# Reading a nanobody interface on a STAS domain protein

The starting design was a 123-residue nanobody set against a helical face of a STAS domain-containing protein from Dactylosporangium.

Target: MTAERAPQEPATPTAASPAGHVEVLVTERLDVASVRRCQAMLAHALSRHPARLIVDLSRCSGIDATGIGVLLDAHRALWRQGSRLTLRAVPPEVWRMFVLARVDHVFDVVAQESAAAVPPQAG

Starting nanobody: QVQLQESGGGLVQAGGSLRLSCTASGRTSSINHMGWFRQAPGKEREFVATVSLFFDYADYADSVKGRFTISRDNAKNTVYLQMNSLKPEDTAVYYCAALDFALDYSPEEAKYWGQGTQVTVSS

Structure prediction before any mutation:
């Protein structure tokens, strides 16, 4: 019987993706105080040359201009190598900042996907 | 705040080369890009080249593609502009700029400017 939990590392991509997709979960704010950690994780993901990089923002609690700049640079770097950035599960506070910065039309944005299907409950 | 110090300008014959340098100091955590703009007499300041400080991404004005190369040395907080095959129309004051993000590379997006360095290309 194993009760040991694996260590969590924020720089580790969350899933092996078919067809060259890489996924990254952002678990902290994307602002000047914390953005360099997230930038390093994104730069590592870009170095794998994925066909698509999915950045899940469901646990991102906020963003500022520096954080927007990191996402915009990642978007452009991916575009130059023939790849695409997708932002997933953008929280309302982060979306509001995209609108204020006039980048709300730049990013490919998708809703959160279910992590696993929940079986129907038996009556 | 960030201070930008340029060097490397001068007089060169057409077909020649120059290398500009720009060193950033101060609180640089809020900037994501450094690059170069130029202003010829009687003209508006125009974009020349930019490099992401953290991603493998650079961009160039169409007029300099294939002739100019921007690069960075993160250990020295320095970006370089290698200018080859210089033409008289490259004559301008070249300004280093630092940006927290860049959407369209307009001069209004620059957060910090250097003092400028004169490049003069004679026939």

Numbering runs sequentially along each chain, without an antibody scheme. All structures here were predicted, and every verdict on binding was computed from them rather than measured.

In CDR1, S29, S30 and N32 hydrogen-bonded to the target's R36 and T66, and H33 to its D73. CDR2 laid F54, F55 and Y57 along the helices, while D59 formed a salt bridge with target R80. In CDR3, F101 rested against target G69 and L72, and the backbones of A102 and L103 bonded to target R76.

Each design below was made from the best one so far, called the baseline. Swaps always refer to nanobody residues.

## 1. D59L and Y105H

This pair was predicted to be very harmful, and the start remained the baseline. No reliable pose emerged. Leucine at CDR2 position 59 could not keep aspartate's salt bridge to target R80, whereas Y105 in CDR3 had only grazed target R76. The lost charge is a plausible cause, though neither swap was tested alone.

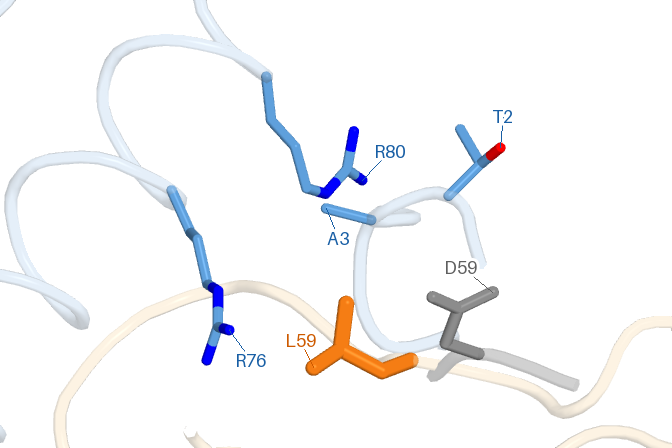
D59L near target R76 and R80, with the old side chain gray, the new one orange and target residues blue. Dashes in these pictures mark polar contacts in a single prediction; some don't hold up in repeat predictions, and the text doesn't count them.

## 2. A102P and D104F

With these CDR3 swaps, the nanobody was predicted to bind more tightly, and it became the baseline. P102 kept the backbone hydrogen bond to target R76, and its ring may have stiffened the loop. D104 had hardly reached R76, while F104 found a nonpolar partner in target V103. The pose also shifted: CDR1 lost its bonds to target T66, and Y57 gained one to target D73.

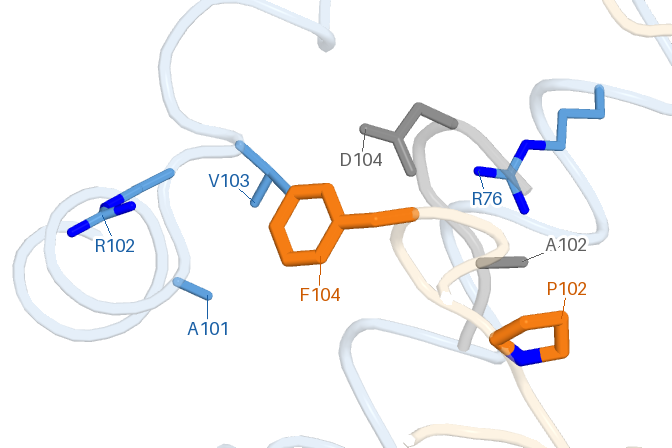
A102P and D104F beside target R76, A101, R102 and V103.

## 3. F54T and A110V

The model rated this design more likely to bind, so both swaps were carried forward. In CDR2, F54 had leaned on target Q39 and A43. Threonine stayed against Q39 and added a hydrogen bond, a reasonable match for a polar amide. Binder N32 also gained a bond to target D73. CDR3 position 110 made no lasting contact before or after, so T54 is the likelier contributor.

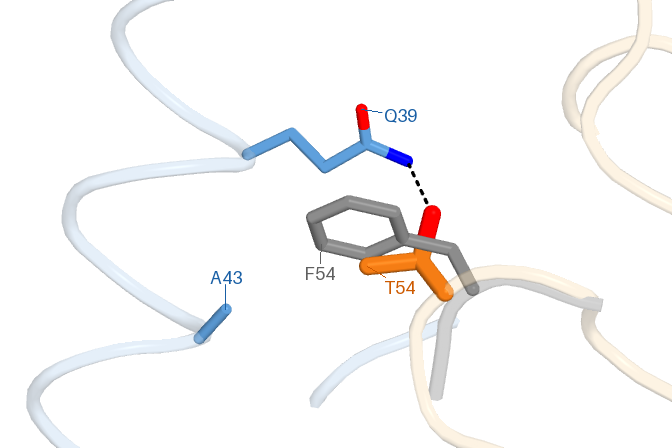
F54T next to target Q39 and A43.

## 4. Y57F and Y105T

Predicted binding was much weaker, and both swaps were dropped. The model could not settle on a placement. In the baseline, Y57 of CDR2 lay across target D73, R76, A77 and R80 and hydrogen-bonded to D73, while Y105 of CDR3 lay against R76 and bonded to it. Phenylalanine lacks the hydroxyl and threonine lacks the ring and reach, so either loss could have mattered.

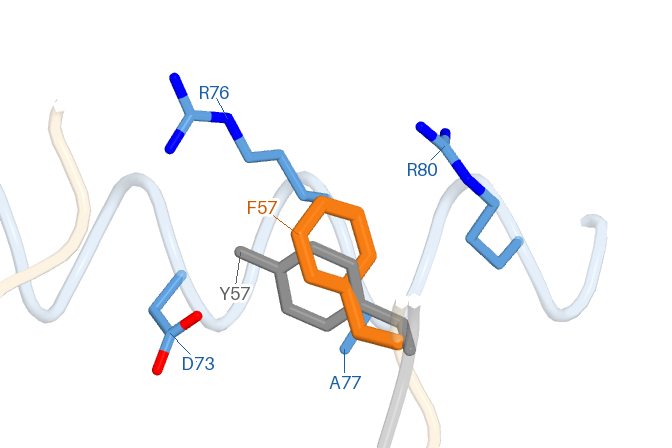
Y57F laid onto the earlier design's pose, with target D73, R76, A77 and R80.

## 5. F55N and P102V

These swaps made binding far less likely, by the model, and were not kept. F55 in CDR2 had covered a largely nonpolar patch that included target L42, A43, L46, A74 and A77, a poor setting for a small polar asparagine. Valine in CDR3 gave up proline's rigidity at the backbone bond to target R76. With no dependable pose, both explanations remain inferences.

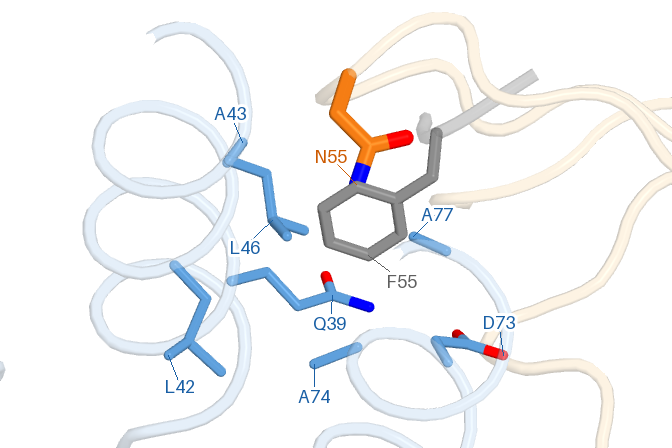
F55N among target Q39, L42, A43, L46, D73, A74 and A77.

## 6. F55V and Y57K

Changing these CDR2 residues was predicted to do severe harm, leaving the baseline in place. The complex could not be modelled with confidence. Valine is hydrophobic but probably too short to span the patch around target L46 as F55 had. Lysine might pair with target D73, but it replaced Y57's ring with a positive charge beside target R76 and R80.

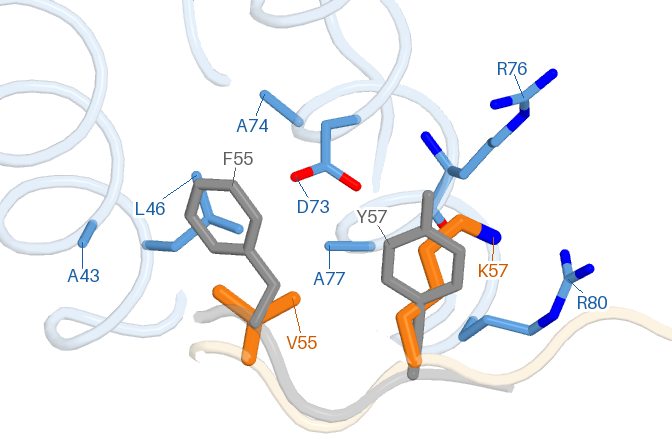
F55V and Y57K laid onto the earlier design's pose, near target L46, D73, R76 and R80.

## 7. T54V and F104E

This design was predicted to bind more weakly and was set aside. Valine, close to threonine in shape, still touched target Q39 from CDR2 but could not hydrogen-bond to it. In CDR3, F104 had by now only brushed target A101, and glutamate merely brushed R76, without a salt bridge. Binder N32 switched its bond from target D73 to R36, and Y105 lost its bond to R76. The net loss of polar contacts may explain the decline.

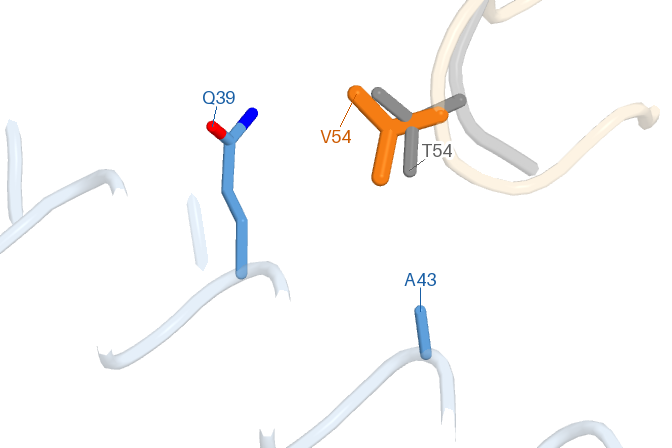
T54V beside target Q39 and A43.

## 8. N32K and T54F

The model judged this pair strongly harmful, so the baseline stood. N32 in CDR1 had hydrogen-bonded to target Q39 and D73, while lysine only rested against Q39. Restoring phenylalanine in CDR2 removed T54's bond to Q39 as well, although binder F101 gained contact with D73. Two bulky side chains may have crowded Q39 while leaving its amide unsatisfied.

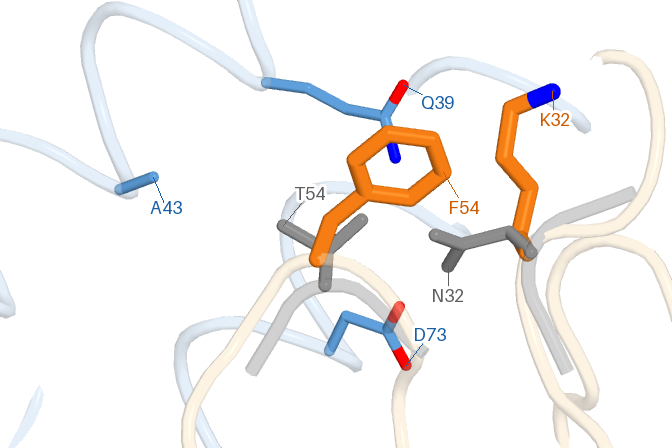
T54F and N32K around target Q39, A43 and D73.

## 9. F101S and L103T

These CDR3 swaps were predicted to weaken binding greatly and were discarded. No trustworthy pose was found. Binder F101 had sat against target V35, Q39, T66, G69 and V70, where glycine's lack of a side chain leaves room for a ring. Binder L103 had touched target I68 and L72. Small polar replacements would probably leave both surfaces poorly covered.

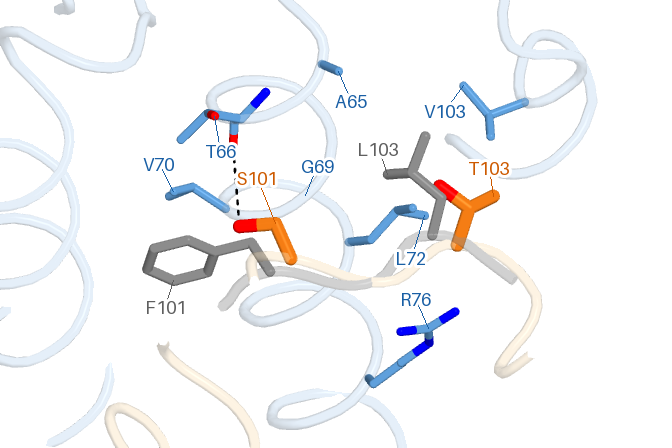
F101S and L103T near target T66, G69, V70, L72 and R76.

## 10. F104Y and S106T

Together, these CDR3 swaps were predicted to be helpful, and they joined the baseline. Where F104 had just grazed target A101, tyrosine hydrogen-bonded to that residue's backbone, presumably through its added hydroxyl. Binder F55 also picked up contact with target Q39. Neither serine nor threonine at 106 engaged the target consistently, which points toward Y104 without isolating it.

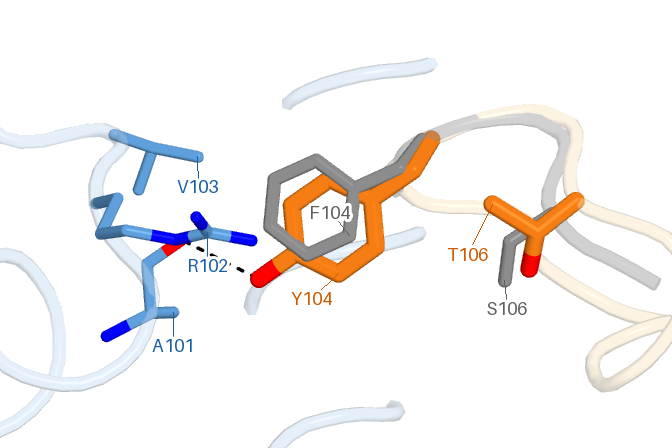
F104Y and S106T with target A101, R102 and V103.

## 11. Y57Q and F101K

By the model, this design was much less likely to bind, and it went no further. Its placement was unresolved. Glutamine in CDR2 could still offer a hydrogen bond, but not Y57's broad face against target R76, A77 and R80. Lysine in CDR3 brought a charge to the site F101 had filled, between target V35 and V70 and close to the positive R36.

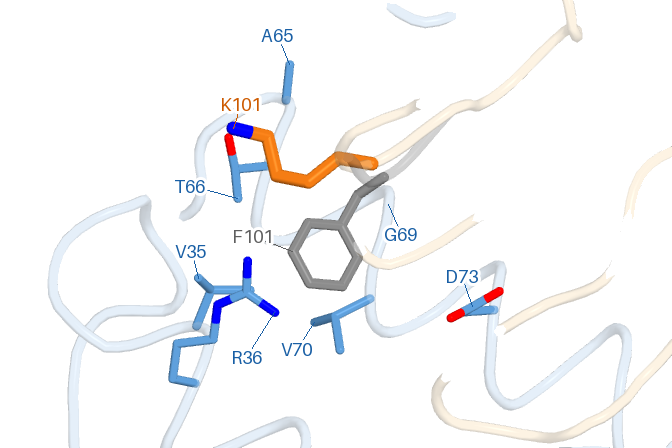
F101K laid onto the earlier design's pose, near target V35, R36, G69 and V70.

## 12. N32S and D100V

Tighter binding was predicted for this pair, which became the new baseline. N32 in CDR1 had bonded to target Q39 and D73, and D100 in CDR3 had formed a salt bridge with target R36. Neither replacement kept a steady contact. Elsewhere, binder S30 gained a backbone bond to R36 and H33 settled against D73, while F55 left Q39. The contacts do not readily explain the improvement, though the loops may have seated better.

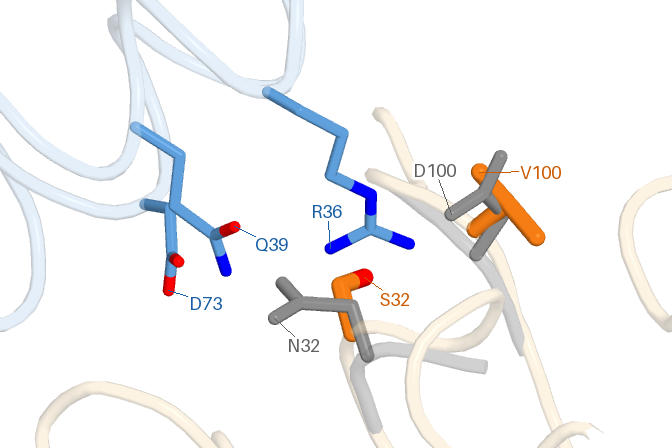
N32S and D100V near target R36, Q39 and D73.

## 13. Y57L and F101P

A large drop in predicted binding ruled this design out. The model gave no convincing pose. Leucine kept CDR2 position 57 hydrophobic but could not bond to target D73. Proline in CDR3 lacked F101's reach toward target V35, G69 and V70, and may have distorted the loop next to P102.

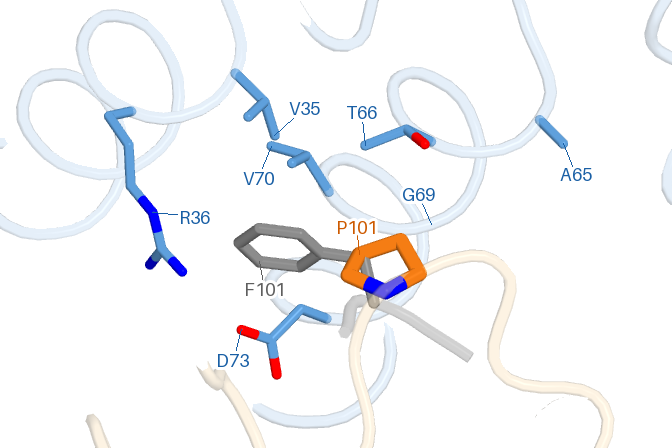
F101P laid onto the earlier design's pose, near target V35, G69, V70 and D73.

## 14. S52N and F101Y

These swaps were predicted to be highly harmful and were not adopted. Asparagine kept S52's hydrogen bond from CDR2 to target D73. Tyrosine kept F101's CDR3 contacts and added target T66, while binder H33 stopped resting against D73. Such small changes do not account for so large a loss. A buried hydroxyl or crowding around D73 is possible.

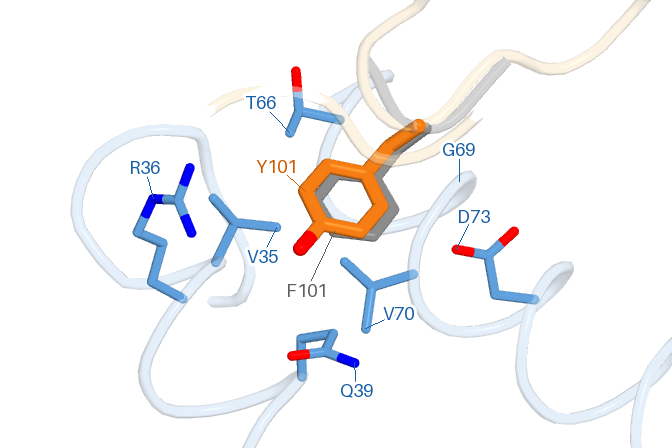
F101Y among target V35, Q39, T66, G69 and V70.

## 15. S30T and Y105Q

The nanobody was predicted to bind far more weakly with this pair, so the baseline held. In CDR1, T30 lost S30's backbone bond to target R36, though neighboring I31 made one instead. In CDR3, glutamine scarcely reached target R76, which Y105 had both lain against and bonded to. Binder P102 lost its R76 bond too, suggesting that the tyrosine helped hold the arginine in position.

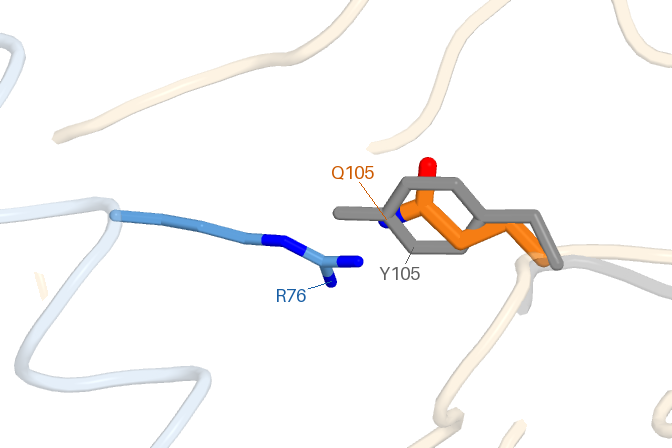
Y105Q beside target R76.

## 16. Y57F and Y104F

Removing these two hydroxyls made binding much less likely, by the model, and both tyrosines stayed. F57 in CDR2 covered the same target residues but lost the bond to D73. F104 in CDR3 traded the bond to target A101's backbone for contact with target R102 and V103. Binder T54 also lost its bond to target Q39. The rings still touched the target, so the missing hydrogen bonds probably mattered.

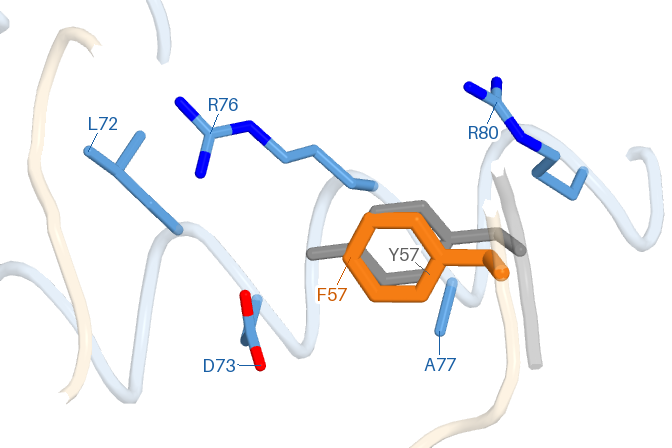
Y57F with target L72, D73, R76, A77 and R80.

## What the predictions favor

The best design overall was design 12, predicted to bind far more tightly than the start and with a confidently modelled interface. It carried N32S, F54T, D100V, A102P, D104Y, S106T and A110V.

Final nanobody: QVQLQESGGGLVQAGGSLRLSCTASGRTSSISHMGWFRQAPGKEREFVATVSLTFDYADYADSVKGRFTISRDNAKNTVYLQMNSLKPEDTAVYYCAALVFPLYYTPEEVKYWGQGTQVTVSS

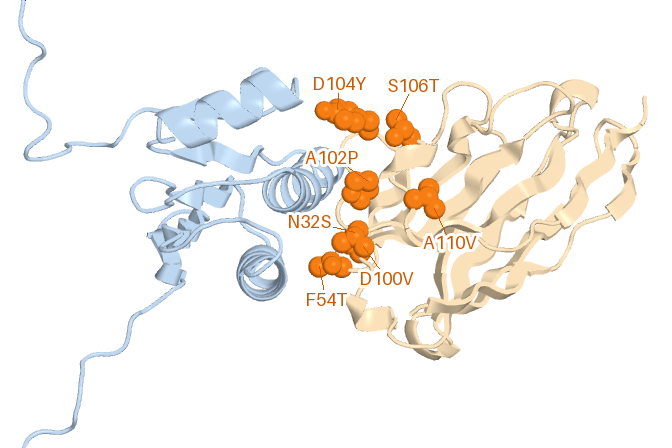
The whole final complex, with the target pale blue, the binder pale orange and side chains that differ from the start as orange spheres.

Because swaps came in pairs, the preferences at single positions are inferences. The predictions favor large hydrophobic side chains on the target's nonpolar patches: binder F55 over A43, L46 and A77, F101 over V35, G69 and V70, and L103 against I68 and L72.

Around those patches, they favor well-placed hydrogen bonds. Target D73 was met by binder H33, S52 and Y57, and target R76 by Y105 and the backbones of P102 and L103. A small hydroxyl-bearing residue at 54 suited target Q39, tyrosine at 104 reached the backbone of target A101, and the CDR1 backbone held target R36.

The predictions argue against shrinking or adding polarity to binder F55, F101 or L103, replacing Y57 or Y105, and putting lysine at 32, 57 or 101. D59 is cautiously worth keeping, while the salt bridge from D100 appeared dispensable. Above all, the modelled interface favors aromatic rings lying against the helices, with hydroxyls where the target offers a partner for them.